# Side-chain replacements in an antibody Fv directed against a secreted protein

The target was a secreted protein, or possibly one domain of it, and the binder was an antibody Fv made of heavy-chain (HC) and light-chain (LC) variable domains.

Target sequence: MQTASALARPAHAQRTVDLEAEMAYWRQAHANGRLGRHGFSDYASLLKMGYDVYLAYPRATEAQLYRVLQESYHHLAPSLAVPWDEARWLVRHAWHHLQQSGRSH

Starting design: VH: EVQLVQSGAEVKKPGESLKISCKGSGYSFSLYYVGWVRQMPGKGLEWMGIIDPEFSDIRYSPSFQGQVTISADKSITTAYLQWSSLKASDTAMYYCARVNNLLIFDYWGQGTLVTVSS VL: DIVMTQTPLSSPVTLGQPASISCRSSQSLQYVPGINKLSWLQQRPGQPPRLLIYDASTRASGVPDRFSGSGAGTDFTLKISRVEAEDVGVYYCMQNLLLPITFGGGTKVEIK

Computed backbone of the complex, before any changes:
């Protein structure tokens, strides 16, 4: 783990994550007009990347996760239709939604 | 259990077509790419491409662009690699792998040996 | 394309002794500070590749702790602290920073 153990970690490192449920939530949010004007495939690509960043670095702070997300967005270009500021905002909400909906198993 | 199960070995002649398969199970197929990797006899590994099976978004290695077709049918959680006209130089082991959205290849299929000879 | 170079080509080792495999990339694999996008794969005889290490030093699930990865930038090392018979095979490094994905040429570990 490259993010160093001295950093405060969000509780997300201890939860079982149901990514199918998360993606279903966001598909419904998109169908209800809550995400924006792009097709769901553009948002889905960003959400999947964001969740993989979140899960890959369970000891990272949110600030460190944003840096990883930014590099992933620019290097992997999962969707260029959604500008970085909108992508970052969307993924932040996805991370918070996962934290709020998660329960220990 | 995450598993990627590939179709069986193939013996073909030059000029014939071929489609091999990779069936994923034990995970949400649409959340991951499927990657294809070639290993020629006695050689190392070569990345051929990846597909997002939810949207059929494909990225090919430049070395394989136009040489093969990658596809998927998410309804049966299966990815495919196909040739319209095989060459003897296509003789190799072909692996599929599950690839996350940060390009980590975490689970691999058992491989499909393709032999192309006159 | 990022070129990956492995040494040695072959590493004969006595059971119970350590093995060390080097991988060098033609450009830095640093993604952000502290994260380098380098994986190590193991291919036992007659078997598919298996992920051992990702992000240079993180062991994949189920991988014994006798396997460790280190390095940053362009220089990376896989170490096996005590080689067991089941560790015979070919080891590949793999960069996961940029498409196209590229691999090292492989290092054969064998018991002498």
């Amino acid at each position: 783990m490259q993010t160093a153990s001295a950093l405060a970690r969000p509780a997300h490192a201890q939860r079982t994550v149901d990514l199918e449920a998360e993606m279903a939530y966001w598909r419904q949010a998109h169908a209800n007009g809550r995400l924006g004007r792009h097709g769901f495939s553009d948002y889905a690509s960003l959400l999947k990347m964001g969740y993989d960043v979140y899960l890959a670095y369970p000891r990272a702070t949110e600030a460190q996760l944003y840096r990883v997300l930014q590099e992933s967005y620019h290097h992997l270009a999962p969707s260029l239709a959604v500008p970085w500021d909108e992508a970052r905002w969307l993924v932040r909400h996805a991370w918070h939604h996962l934290q709020q909906s998660g329960r220990s198993h | 259990e995450v598993q990627l199960v590939q179709s069986g070995a193939e013996v073909k002649k030059p000029g014939e077509s071929l489609k091999i398969s990779c069936k994923g199970s034990g995970y949400s197929f649409s959340l991951y790419y499927v990657g294809w990797v070639r290993q020629m006899p006695g050689k190392g590994l070569e990345w051929m491409g990846i597909i997002d099976p939810e949207f059929s978004d494909i990225r090919y290695s430049p070395s394989f662009q136009g040489q093969v077709t990658i596809s998927a049918d998410k309804s049966i959680t299966t990815a495919y690699l196909q040739w319209s006209s095989l060459k003897a130089s296509d003789t190799a082991m072909y692996y599929c792998a599950r690839v996350n959205n940060l390009l980590i290849f975490d689970y691999w299929g058992q491989g499909t040996l393709v032999t192309v000879s006159s | 394309d990022i070129v990956m170079t492995q040494t040695p080509l072959s590493s004969p080792v006595t059971l119970g002794q350590p093995a060390s495999i080097s991988c060098r990339s033609s450009q830095s694999l640093q993604y952000v500070p502290g994260i380098n996008k380098l994986s190590w794969l193991q291919q036992r005889p007659g078997q598919p590749p298996r992920l051992l290490i990702y992000d240079a030093s993180t062991r994949a699930s189920g991988v014994p702790d006798r396997f460790s990865g280190s390095g940053a930038g362009t220089d990376f090392t896989l170490k096996i602290s005590r080689v067991e018979a089941e560790d015979v095979g070919v080891y590949y490094c793999m960069q996961n920073l940029l498409l196209p994905i590229t691999f090292g040429g492989g290092t054969k570990v064998e018991i002498k």

The site was almost entirely helical. In the starting design, the first two HC loops met a mixed surface of target residues, including L19, E20, R27, S41, A44 and K48. The third lay across K48, D52, V53 and L76, while the LC covered loop residue Y57 and the helix from R67 to H75. Binder residues are prefixed HC or LC and numbered sequentially along each chain; unprefixed residues belong to the target.

All structures and outcomes were predicted by computer, and none was measured in an experiment. Each variant was built from, and compared with, the best design up to that point, termed the reference.

1. HC S28H lowered predicted affinity relative to the starting design. The serine, in CDR-H1, had rested against E20 and formed a hydrogen bond with it, whereas the histidine could not be placed reliably. A small hydroxyl group may have suited this carboxylate better than an imidazole ring, although the uncertain geometry left that explanation tentative.

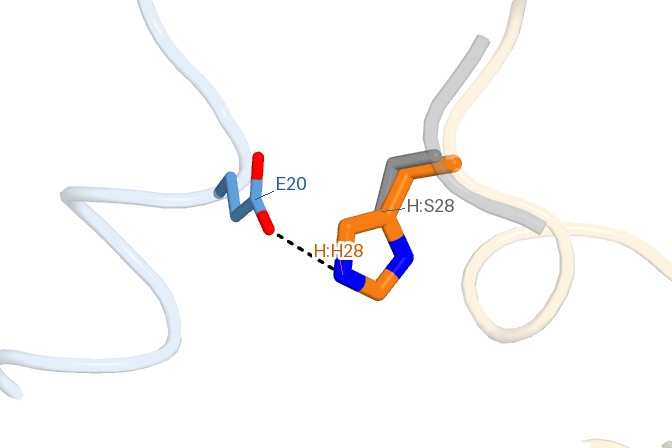
HC S28H beside target E20, with the old side chain in gray, the new one in orange and the target residue in blue. Throughout, dashed lines are the polar contacts of just the one model drawn; a bond that most other predictions lack is treated as absent in the text.

2. With HC S30I, also in CDR-H1, predicted affinity was higher, and this variant became the reference. Serine and isoleucine both bonded to K48 through their backbone, an interaction that needs no particular side chain. Elsewhere, LC Y31 gained contact with V68, but the contacts at the replaced position did not explain the improvement.

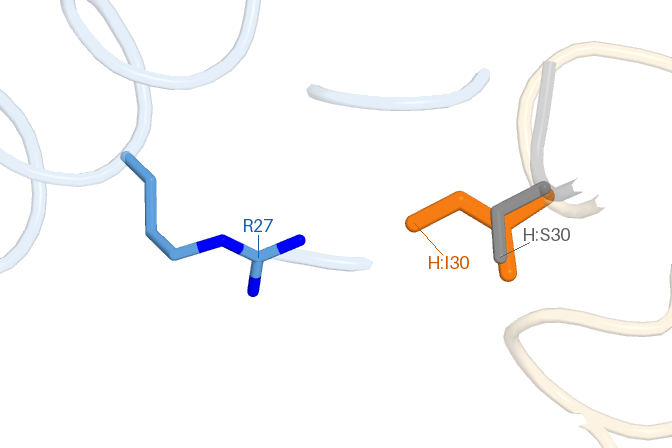
HC S30I shown with target R27.

3. Together, HC D57K in CDR-H2 and LC L98K in CDR-L3 raised predicted affinity, and both were carried forward. The HC aspartate had made no lasting contact, whereas the lysine formed a hydrogen bond with S41 and a salt bridge with D42, and nearby HC F55 gained contact with F40. The LC replacement gave up the leucine's contact with H75. A long, positive side chain plausibly complemented the acidic D42, but neither replacement could be credited alone.

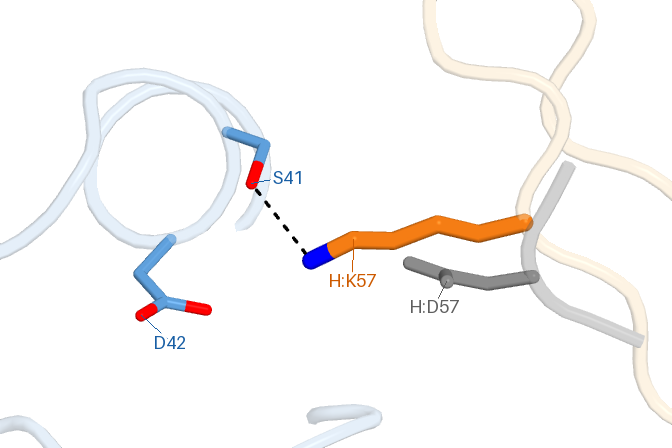
HC D57K with target S41 and D42.

4. Predicted affinity was much lower after HC F55L. This CDR-H2 phenylalanine had lain against F40, S41 and A44, of which leucine retained only S41. HC K57 also lost its bonds to S41 and D42, suggesting that the ring both covered the helix surface and helped to position the lysine.

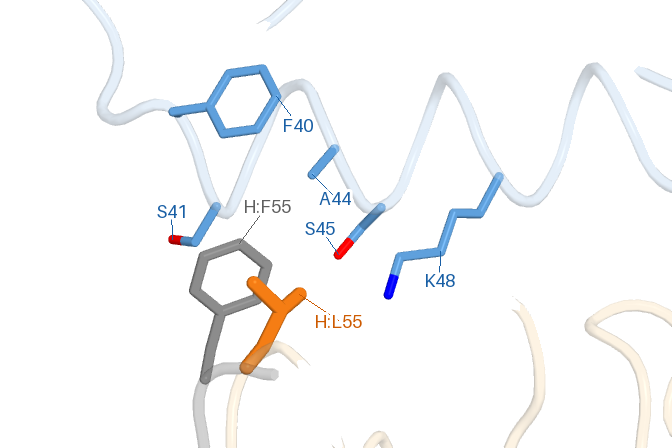
HC F55L with target F40, S41, A44, S45 and K48.

5. HC N100E, in CDR-H3, gave a far lower predicted affinity. The asparagine had only grazed D52; glutamate brought a negative charge close to that aspartate and formed a salt bridge with R9. The binder shifted, gaining contacts with R15 and L7 but placing LC K37 near the similarly charged R9. HC N101 lost contact with M49, and LC D55 lost its hydrogen bond to Y57. Charge repulsion and the displacement probably outweighed the new interactions.

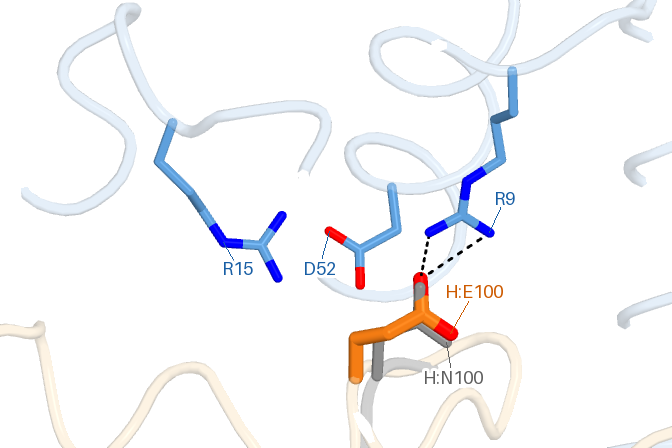
HC N100E with target R9, R15 and D52.

6. The HC F55T variant fell far below the reference in predicted affinity. Threonine touched S41 but neither F40 nor A44, and the hydrogen bond from HC K57 to S41 disappeared. A short, polar side chain appeared unable to cover the nonpolar surface that the ring had occupied.

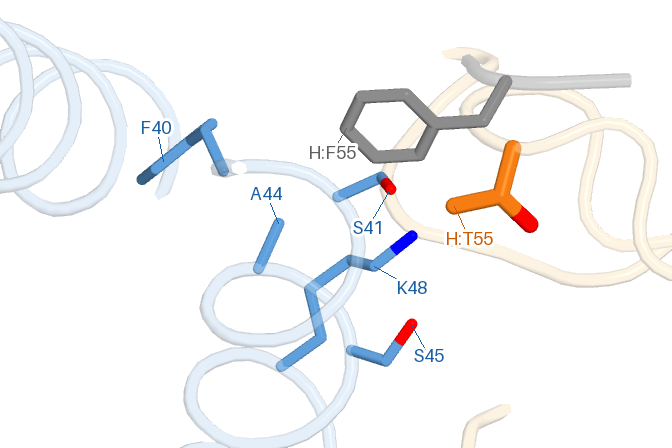
HC F55T with target F40, S41, A44, S45 and K48.

7. Combining HC E54D in CDR-H2 with LC T58N in CDR-L2 lowered predicted affinity. Although aspartate is one methylene shorter than glutamate, it kept the salt bridges to R27 and K48, and neither residue at the LC position engaged the target consistently. The contacts therefore explained neither the decline nor which replacement caused it.

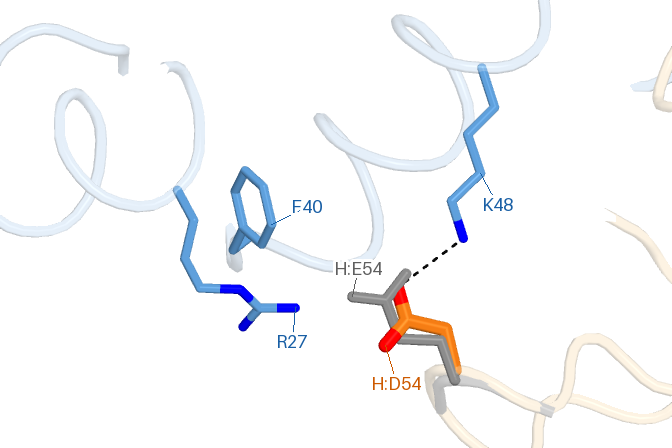
HC E54D with target R27, F40 and K48.

8. When LC P33G and LC D55Y were introduced together, predicted affinity was much lower. In CDR-L1, glycine lost the proline's contact with R67, and LC Y31 no longer packed against S72. In CDR-L2, the aspartate's hydrogen bond to Y57 gave way to a glancing tyrosine contact. Greater loop flexibility and the missing bond could each have contributed, and this variant did not separate them.

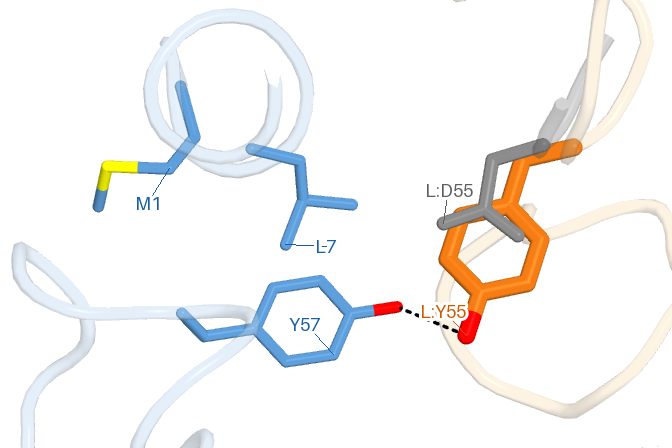
LC D55Y with target M1, L7 and Y57.

9. HC L31Y gave higher predicted affinity and was retained in the new reference. The CDR-H1 leucine had touched L19 and K48. Tyrosine kept both, extended to M23 and D52, and formed hydrogen bonds with D52 and the backbone of K48. Elsewhere, LC Y31 gained contact with H75, while HC N101 lost contact with M49. A ring tipped with a hydroxyl seemed well matched to a patch offering both nonpolar surface and hydrogen-bond acceptors.

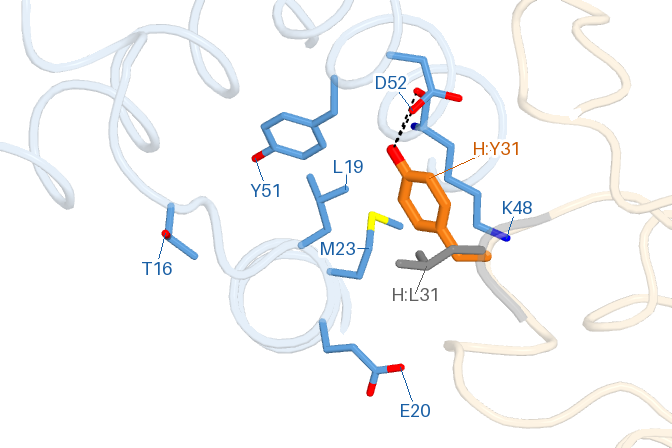
HC L31Y with target T16, L19, E20, M23, K48, Y51 and D52.

10. Lower predicted affinity followed the pairing of HC E54D with HC N101Y. The aspartate kept the salt bridge to K48 but lost that to R27. In CDR-H3, tyrosine added contacts with S45 and M49 and preserved the backbone bond to D52, but gave up the asparagine's side-chain bond to it. HC Y31 gained contact with E20 while losing both hydrogen bonds and its packing against D52. The added bulk may have disturbed this polar network, although the shorter acid could also have been responsible for the decline.

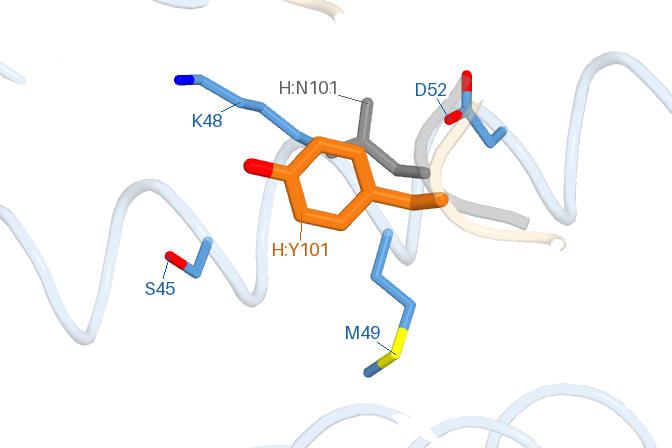
HC N101Y with target S45, K48, M49 and D52.

11. HC S28K with LC Y31R lowered predicted affinity sharply. The lysine added a salt bridge to E20. However, the CDR-L1 tyrosine had spanned V68, E71, S72 and H75, with a hydrogen bond to S72, and arginine retained only E71. The binder shifted, making new contacts with E20, H75 and L76, while HC Y31 lost its bonds to K48 and D52. Removing the ring from this helix was a plausible cause, but its effect was not isolated.

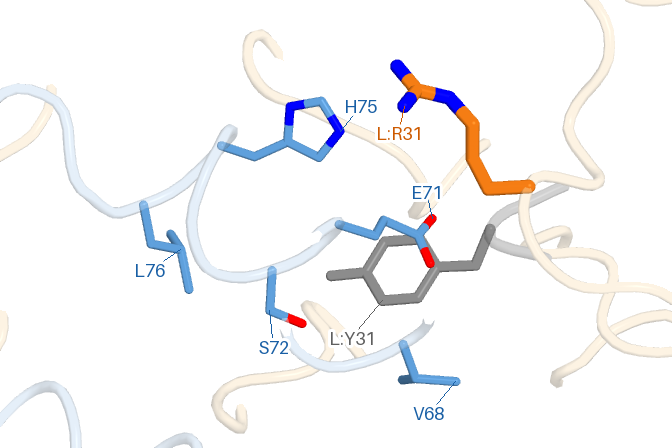
LC Y31R with target V68, E71, S72, H75 and L76.

12. For HC F55V, predicted affinity was lower. Valine scarcely reached S41 and lost F40 and A44, while HC K57 lost its bond to S41 and HC S28 its contact with E20. Reduced coverage again seemed the likely cost, though the contacts did not explain why valine fared less badly than leucine or threonine.

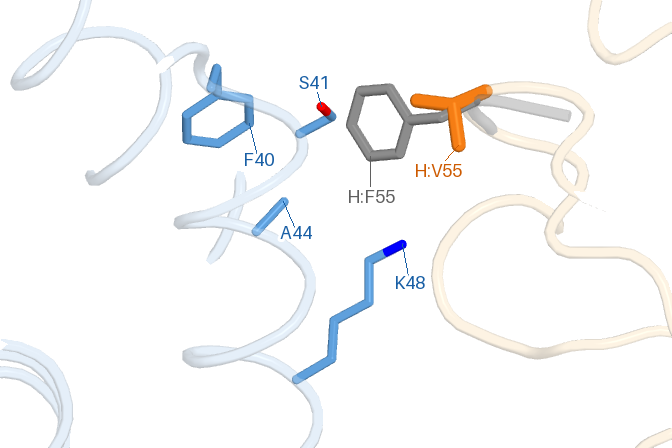
HC F55V with target F40, S41, A44 and K48.

13. HC I30W lowered predicted affinity. Tryptophan preserved the backbone hydrogen bond to K48 and added packing against E20, M23 and K48, so no lost contact accounted for the result. The large indole may have been awkward to accommodate at a position where isoleucine had improved on serine.

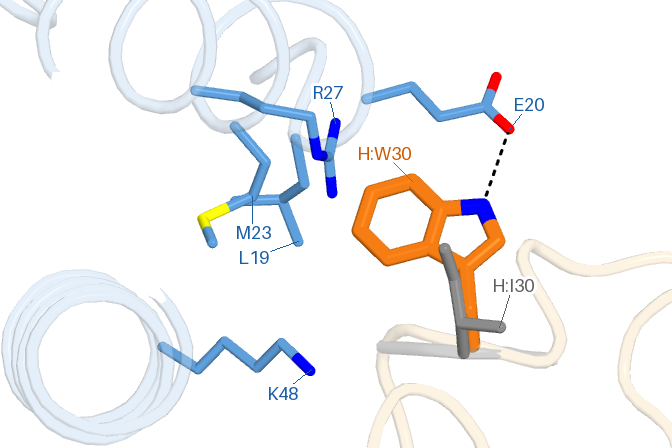
HC I30W with target L19, E20, M23, R27 and K48.

14. A much lower predicted affinity resulted from HC F55M. Methionine touched S41 but not F40 or A44, and HC S28 again lost contact with E20. Taken with leucine, threonine and valine, this suggested that the patch favored the broad, rigid face of phenylalanine, for which a flexible hydrophobic chain was no substitute.

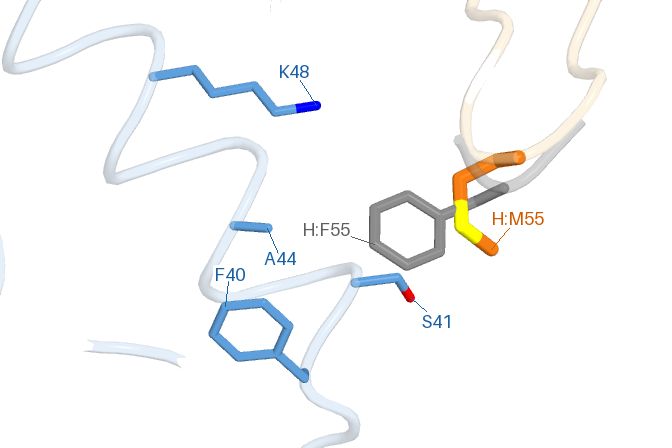
HC F55M with target F40, S41, A44 and K48.

15. The variant carrying HC Y31I and HC E54D had far lower predicted affinity. Isoleucine kept L19 and M23 but lost the tyrosine's packing and hydrogen bonds at K48 and D52, while HC N101 regained M49. The aspartate preserved both salt bridges. These changes pointed toward the missing tyrosine, although HC E54D had also appeared in earlier unfavorable pairs and could have contributed.

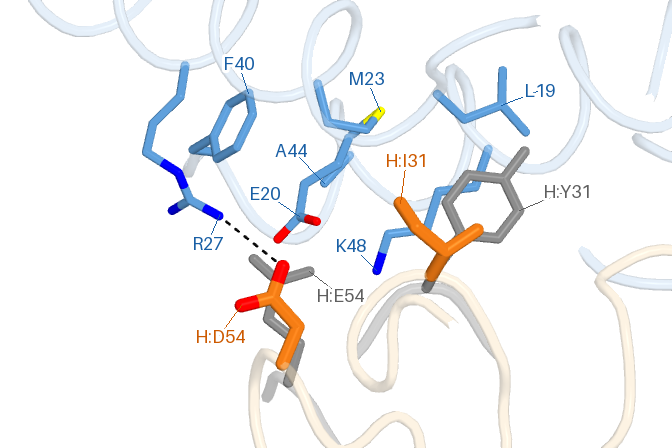
HC Y31I and HC E54D with target L19, E20, M23, R27, F40, A44 and K48.

16. With HC Y31A and HC L103H, predicted affinity was much lower. Alanine reduced the tyrosine's extensive interactions to a faint contact with K48, and HC N101 again recovered M49. In CDR-H3, histidine lay against L76 as leucine had. Both the vacated space and a more polar partner for L76 could have been costly.

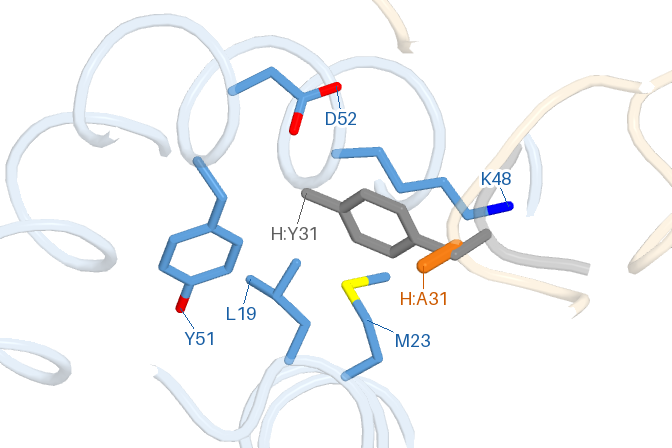
HC Y31A with target L19, M23, K48, Y51 and D52.

17. LC D55Y alone lowered predicted affinity greatly. The aspartate had both touched Y57 and hydrogen-bonded to it; tyrosine lay against A56 and Y57 without that bond. The replacement was thus unfavorable even without LC P33G, suggesting that a compact hydrogen-bond acceptor served Y57 better than additional aromatic surface.

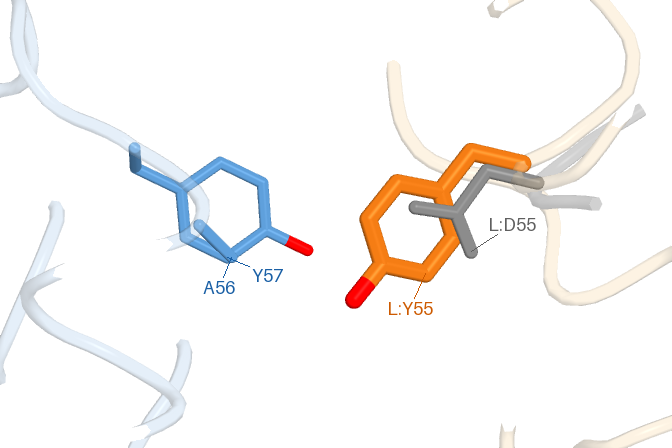
LC D55Y with target A56 and Y57.

The best design overall was variant 9, which carried HC S30I, HC L31Y, HC D57K and LC L98K. Its predicted affinity was far higher than that of the starting design, and its interface was modelled with confidence.

Final design: VH: EVQLVQSGAEVKKPGESLKISCKGSGYSFIYYYVGWVRQMPGKGLEWMGIIDPEFSKIRYSPSFQGQVTISADKSITTAYLQWSSLKASDTAMYYCARVNNLLIFDYWGQGTLVTVSS VL: DIVMTQTPLSSPVTLGQPASISCRSSQSLQYVPGINKLSWLQQRPGQPPRLLIYDASTRASGVPDRFSGSGAGTDFTLKISRVEAEDVGVYYCMQNLKLPITFGGGTKVEIK

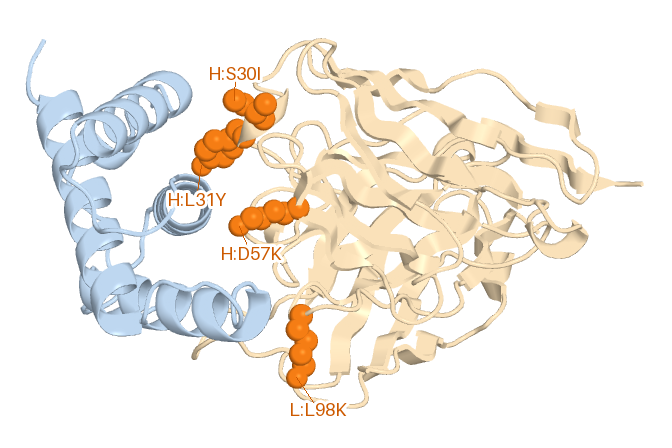
The final complex, with the target in pale blue, the binder in pale orange and side chains that differ from the start as orange spheres.

The predictions favored aromatic side chains at particular places on the target's helices. The clearest were HC Y31, which joined packing against L19 and M23 to hydrogen bonds with K48 and D52, and HC F55, which covered F40, S41 and A44. LC Y31 appeared to play a similar role from V68 to H75, although it was replaced only in a pair. Around these rings, the predictions favored a small hydroxyl at HC S28, a medium-sized hydrophobic residue at HC I30 and a short acceptor at LC D55. Paired variants gave less direct support to a positive HC K57 facing D42, a long acid at HC E54 between R27 and K48, and an amide at HC N101 bonded to D52.

The changes to avoid, by the same predictions, were removing those rings, placing a negative charge beside D52 and trading hydrogen bonds for bulk. A larger side chain often touched more of the target yet lowered predicted affinity, so the favored binder matched shape and polarity at each position while keeping its neighbors' hydrogen bonds intact.